# Side-chain replacements in a minibinder against the mercuric resistance operon regulatory protein

A tyrosine flanked by arginines on one helix marked the binding site on the target, the bacterial mercuric resistance operon regulatory protein. All structures and outcomes described here were computed, and none was tested experimentally.

Target sequence: MEQMPIGRLAKMAGVNVETVRYYERRGLMPPPRRRASGYRHYSRRDLERMLFIRRAKELGFTLKEIGELLGLRVEPGTTCRDVREVVGRKLEDIEEKVRDLHRLKAALKQLADRCTGDGPTSECPILDALESPTDRNPADAGA

Starting binder, 73 residues: GMEELTRYLAKKFYEKYDVPKIESYDEFLDHGDEVFDDYEAKFGVKLDKILTPEEYVRLFRRMKEIVLEEAGL

In the starting model, acidic residues on the binder's second helix faced target Arg21, Arg25, Arg34 and Arg40. The following loop and third helix lay against the target's tyrosine, Tyr22. Each trial was compared with the baseline, meaning the best design up to that point.

Trial 1. Replacing binder aspartate 26 with glutamate and proline 53 with alanine left predicted affinity about the same. On the second helix, Glu26 still touched target Tyr39 but lost the bonds to Arg40. On the third, Ala53 reached target Tyr22 but not Leu63. Neither replacement was kept.

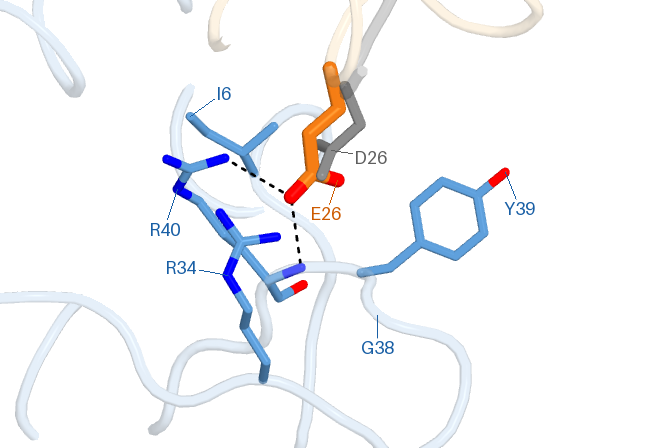
Aspartate 26 (gray) to glutamate (orange), with target residues including Tyr39 and Arg40 in blue. Here and below, any dashes link polar atoms that lie close in one sampled model; the discussion ignores those that don't recur across predictions.

Trial 2. Changing aspartate 33 to glutamate, on the binder's second helix, made little predicted difference and was not retained. The longer side chain lay against target Arg21 and Arg25 but gave up salt bridges to Arg25 and Arg40, possibly an even trade.

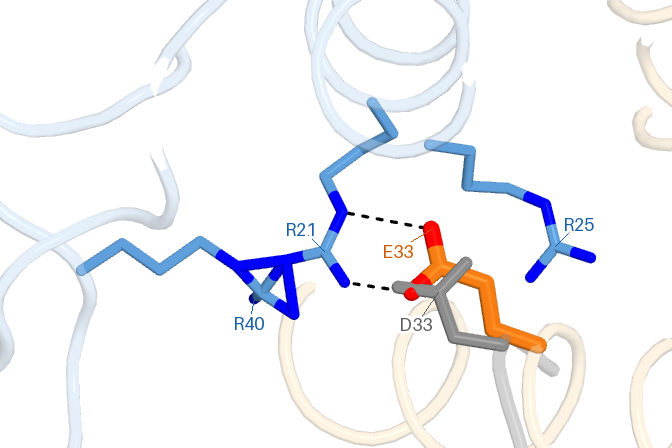
Aspartate 33 to glutamate, with target Arg21, Arg25 and Arg40.

Trial 3. Together, aspartate 26 to glutamate and phenylalanine 36 to leucine were predicted to stabilize the complex. Binder Glu26 stayed on target Tyr39 and hydrogen-bonded to the Arg40 backbone, losing the salt bridge. Leu36, like the phenylalanine, rested on target Arg25. Elsewhere, binder Lys49 no longer sat near the like charge of target Arg26, although binder Asp33 and Phe60 lost contacts. Neither replacement could be credited alone, and both entered the baseline.

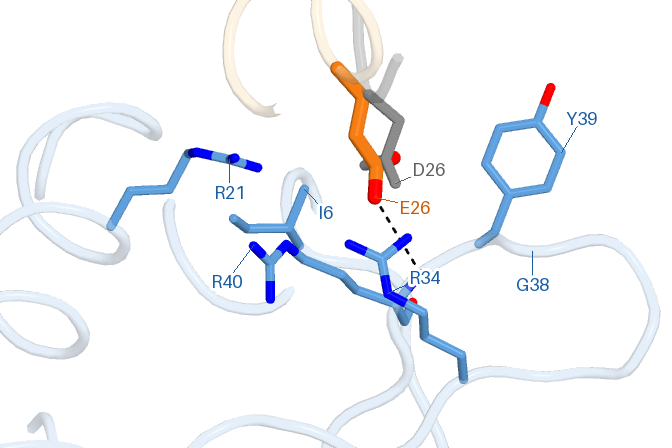
Aspartate 26 to glutamate, with target Arg21, Tyr39 and Arg40.

Trial 4. Predicted affinity was far lower after changing tyrosine 56 to glutamate on the binder's third helix. The ring had packed against target Glu18, Tyr22 and Arg25, whereas the variant could not be placed reliably. Lost packing and a new negative charge near Glu18 were plausible causes.

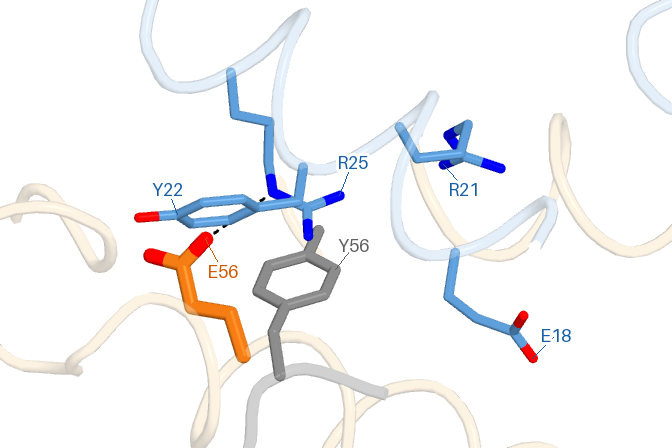
Tyrosine 56 to glutamate, with target Glu18, Tyr22 and Arg25.

Trial 5. Aspartate 33 to glutamate, repeated on the current baseline, raised predicted affinity and was kept. Binder Glu33 lost the salt bridge to target Arg25, but held the one to Arg21 and added packing there. The contrast with trial 2 suggested that its value depended on the replacements at binder positions 26 and 36.

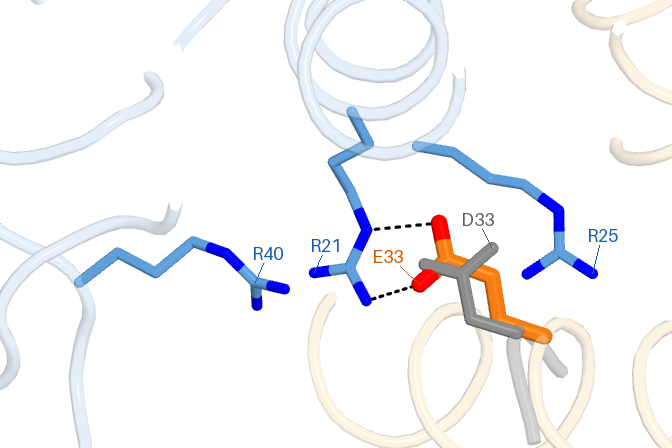
Aspartate 33 to glutamate, beside target Arg21, Arg25 and Arg40.

Trial 6. In the binder's loop, aspartate 48 to valine was predicted to stabilize the complex. Val48 preserved the backbone hydrogen bond to target Tyr22 and the packing on Arg25 and Arg26. It also settled against Tyr22 and gained a backbone hydrogen bond to Arg26. A compact nonpolar group probably suited the ring and the arginines' hydrocarbon stems. The valine joined the baseline.

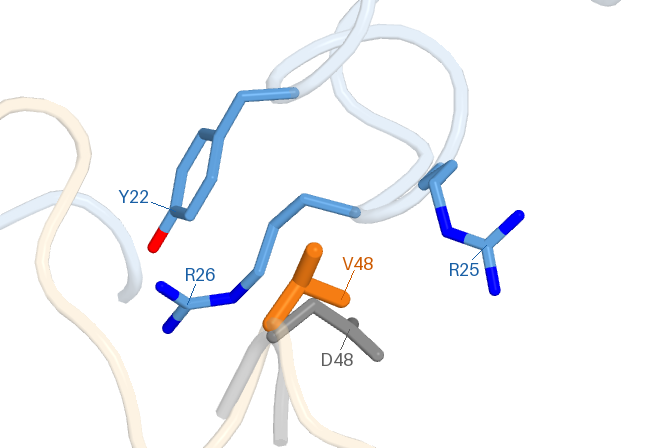
Aspartate 48 to valine, with target Tyr22, Arg25 and Arg26.

Trial 7. Combining valine 48 to glutamate with leucine 73 to arginine lowered predicted affinity. Binder Glu48 gained a salt bridge to target Arg25 but lost the backbone hydrogen bond to Arg26. The binder's terminal residue 73 made no lasting target contact in either form, so position 48 was the likelier cause, though it was not isolated.

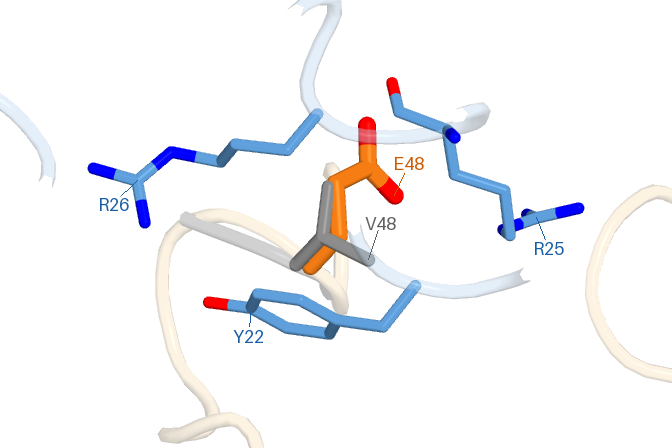
Valine 48 to glutamate, with target Tyr22, Arg25 and Arg26.

Trial 8. Valine 48 to glutamate, paired with phenylalanine 60 to tyrosine, was predicted to destabilize the complex severely. Glu48 behaved as in trial 7, and binder Tyr56 lost its packing on target Glu18. Either ring at position 60, on the third helix, only grazed Glu18. The larger loss hinted that the added hydroxyl was poorly accommodated.

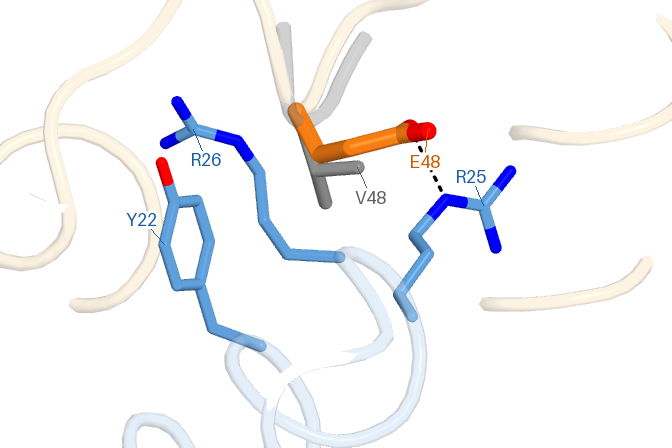
Valine 48 to glutamate, beside target Tyr22, Arg25 and Arg26.

Trial 9. Shortening glutamate 54 to aspartate on the binder's third helix had no appreciable effect on predicted affinity, and the baseline stood. A salt bridge to target Lys57 disappeared, which suggested that it had contributed little.

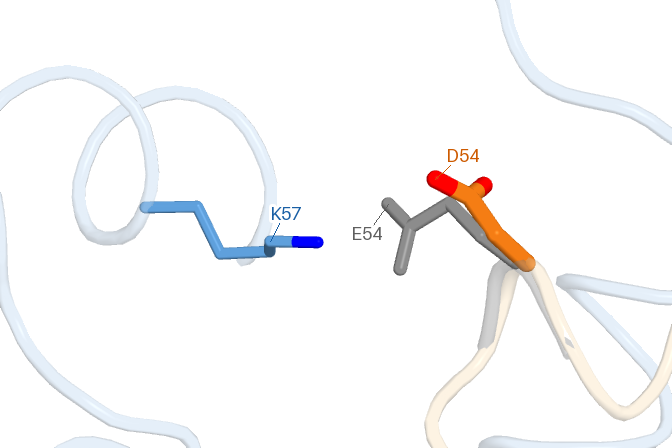
Glutamate 54 to aspartate, with target Lys57.

Trial 10. With aspartate 30 to glutamate and phenylalanine 60 to tyrosine, predicted affinity fell sharply. On the second helix, Glu30 kept the salt bridges to target Arg21, Arg34 and Arg40, while binder Tyr60 packed on target Glu18. Binder Leu29 lost contact with target Arg21 and met Val17, and backbone hydrogen bonds to target Arg21 and Arg26 were lost. Tyr60, shared with trial 8, was again suspect but was never tested alone.

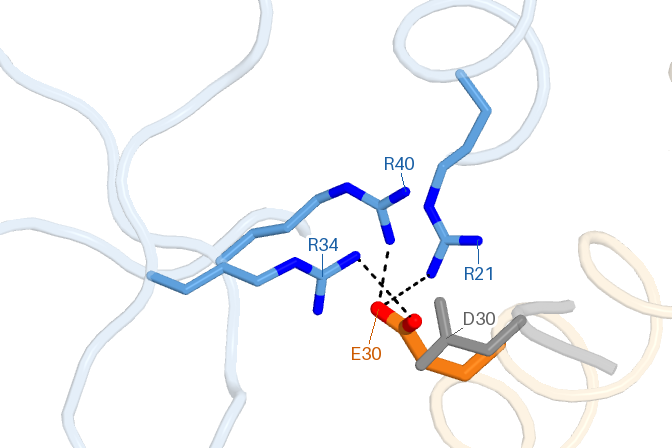
Aspartate 30 to glutamate, with target Arg21, Arg34 and Arg40.

Trial 11. Proline 53 to tyrosine was predicted to destabilize the complex greatly. The binder's proline had fitted against target Tyr22 and Leu63, and the variant yielded no dependable arrangement. Because alanine had been tolerated in trial 1, excess bulk was the likely problem.

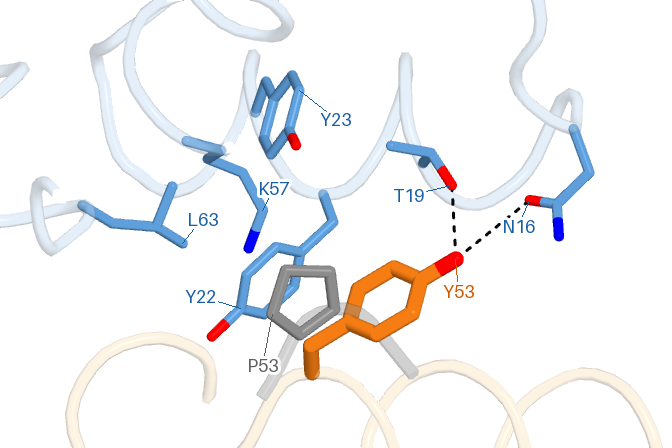
Proline 53 to tyrosine, with target Tyr22, Tyr23 and Leu63.

Trial 12. Changing glutamate 33 to tryptophan gave a much lower predicted affinity. The ring packed on target Arg21, Tyr22 and Arg25, but the salt bridges to Arg21 and Arg40 vanished, as did the one from binder Glu40 to target Arg25. Added surface apparently could not replace charge pairing.

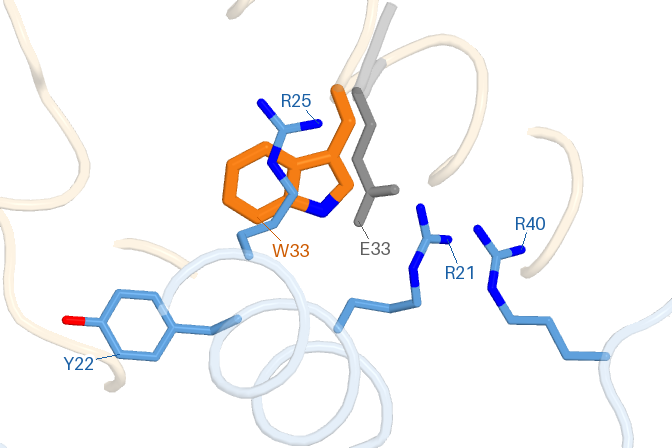
Glutamate 33 to tryptophan, with target Arg21, Tyr22, Arg25 and Arg40.

Trial 13. Arginine 61 to glutamate, on the binder's third helix, was predicted to be roughly neutral and was not adopted. It removed a hydrogen bond to target Asn16 and a salt bridge to Glu18, leaving like charges close together. These contacts did not explain the tolerance.

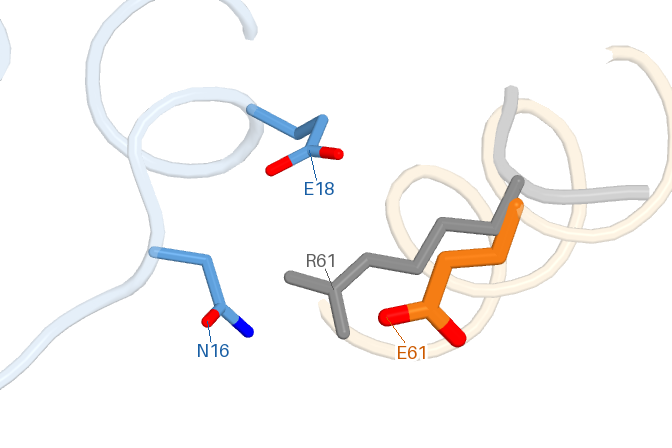
Arginine 61 to glutamate, with target Asn16 and Glu18.

Trial 14. Tyrosine 56 to isoleucine caused a large drop in predicted affinity. Binder Ile56 touched target Tyr22 but no longer reached Glu18 or Arg25. Taken with trial 4, this implied that the position needed the ring's breadth and that nonpolar character was not enough.

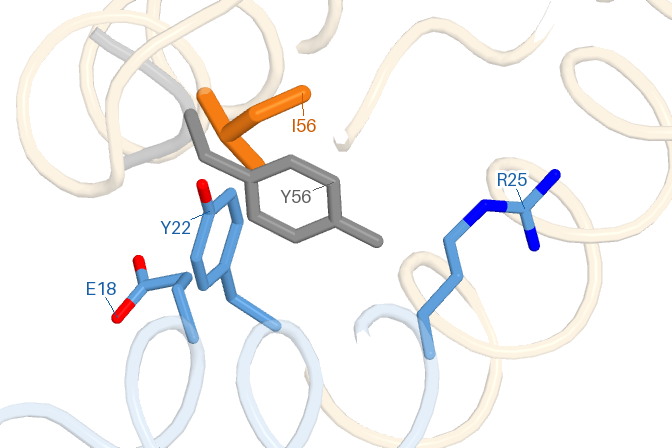
Tyrosine 56 to isoleucine, with target Glu18, Tyr22 and Arg25.

Trial 15. Aspartate 37 to glutamate and valine 48 to serine were jointly predicted to destabilize the complex. On the binder's second helix, Glu37 maintained the salt bridge to target Arg25. Ser48 retained only the backbone hydrogen bond to target Tyr22, and binder Tyr56 lost contact with target Glu18. Reduced loop packing was a plausible cause, although the replacements were not separated.

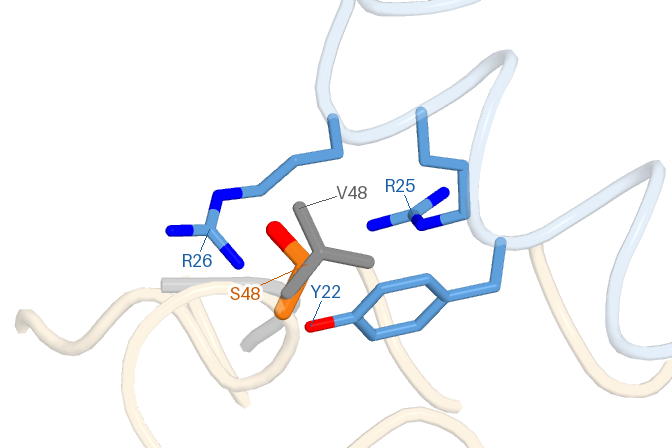
Valine 48 to serine, with target Tyr22, Arg25 and Arg26.

Trial 16. Predicted affinity was lower for aspartate 30 to tryptophan. Binder Trp30 leaned on target Tyr39 in place of the salt bridges to Arg21, Arg34 and Arg40. New packing elsewhere, on target Ile6 and Glu18, apparently did not compensate.

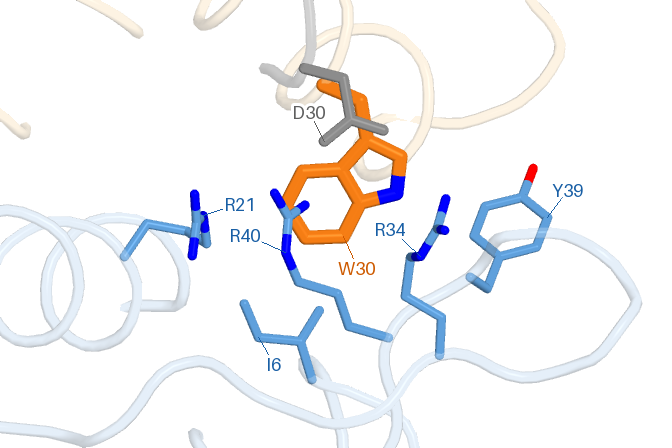
Aspartate 30 to tryptophan, with target Arg21, Arg34, Tyr39 and Arg40.

Trial 17. Aspartate 30 to histidine reduced predicted affinity. Binder His30 made only glancing contact with target Arg40, and binder Glu26 lost its backbone hydrogen bond to target Arg21. As with tryptophan, removing a negative charge from the arginine cluster probably accounted for the loss.

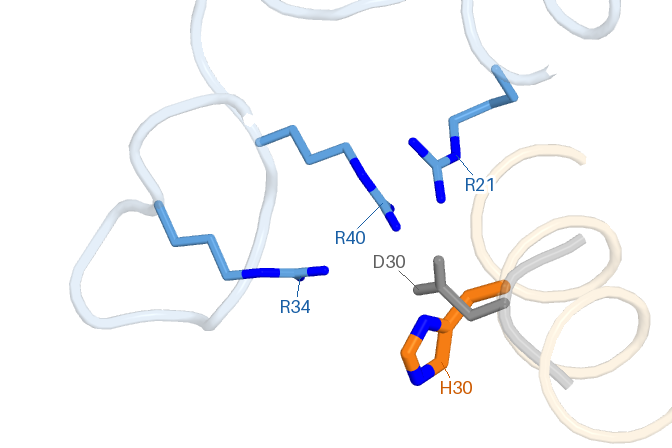
Aspartate 30 to histidine, with target Arg21, Arg34 and Arg40.

The best design overall was the baseline set in trial 6, with a predicted affinity far higher than that of the start and a confidently modelled interface. It carried aspartate 26 to glutamate, aspartate 33 to glutamate, phenylalanine 36 to leucine and aspartate 48 to valine.

Final binder sequence: GMEELTRYLAKKFYEKYDVPKIESYEEFLDHGEEVLDDYEAKFGVKLVKILTPEEYVRLFRRMKEIVLEEAGL

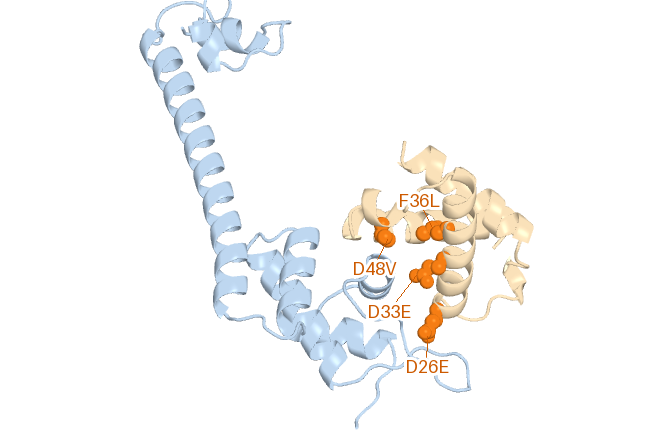
The whole final complex, with the target pale blue, the binder pale orange and side chains that differ from the start as orange spheres.

The predictions favored a binder that met the target's arginines with an acidic helix and packed closely around target Tyr22. On that helix, they preferred Asp30 and Glu33, the latter in the company of Glu26 and Leu36, while Asp37 and Glu40 paired with target Arg25. For packing, they favored a broad tyrosine ring at binder position 56, a compact nonpolar valine at 48 and a small residue at 53. Salt bridges from binder positions 54 and 61 each appeared dispensable.

The predictions argued against replacing the binder's acids at 30 or 33 with aromatic rings, placing polar side chains at 48, adding bulk at 53 or removing the ring at 56. Less certainly, they also disfavored tyrosine at 60.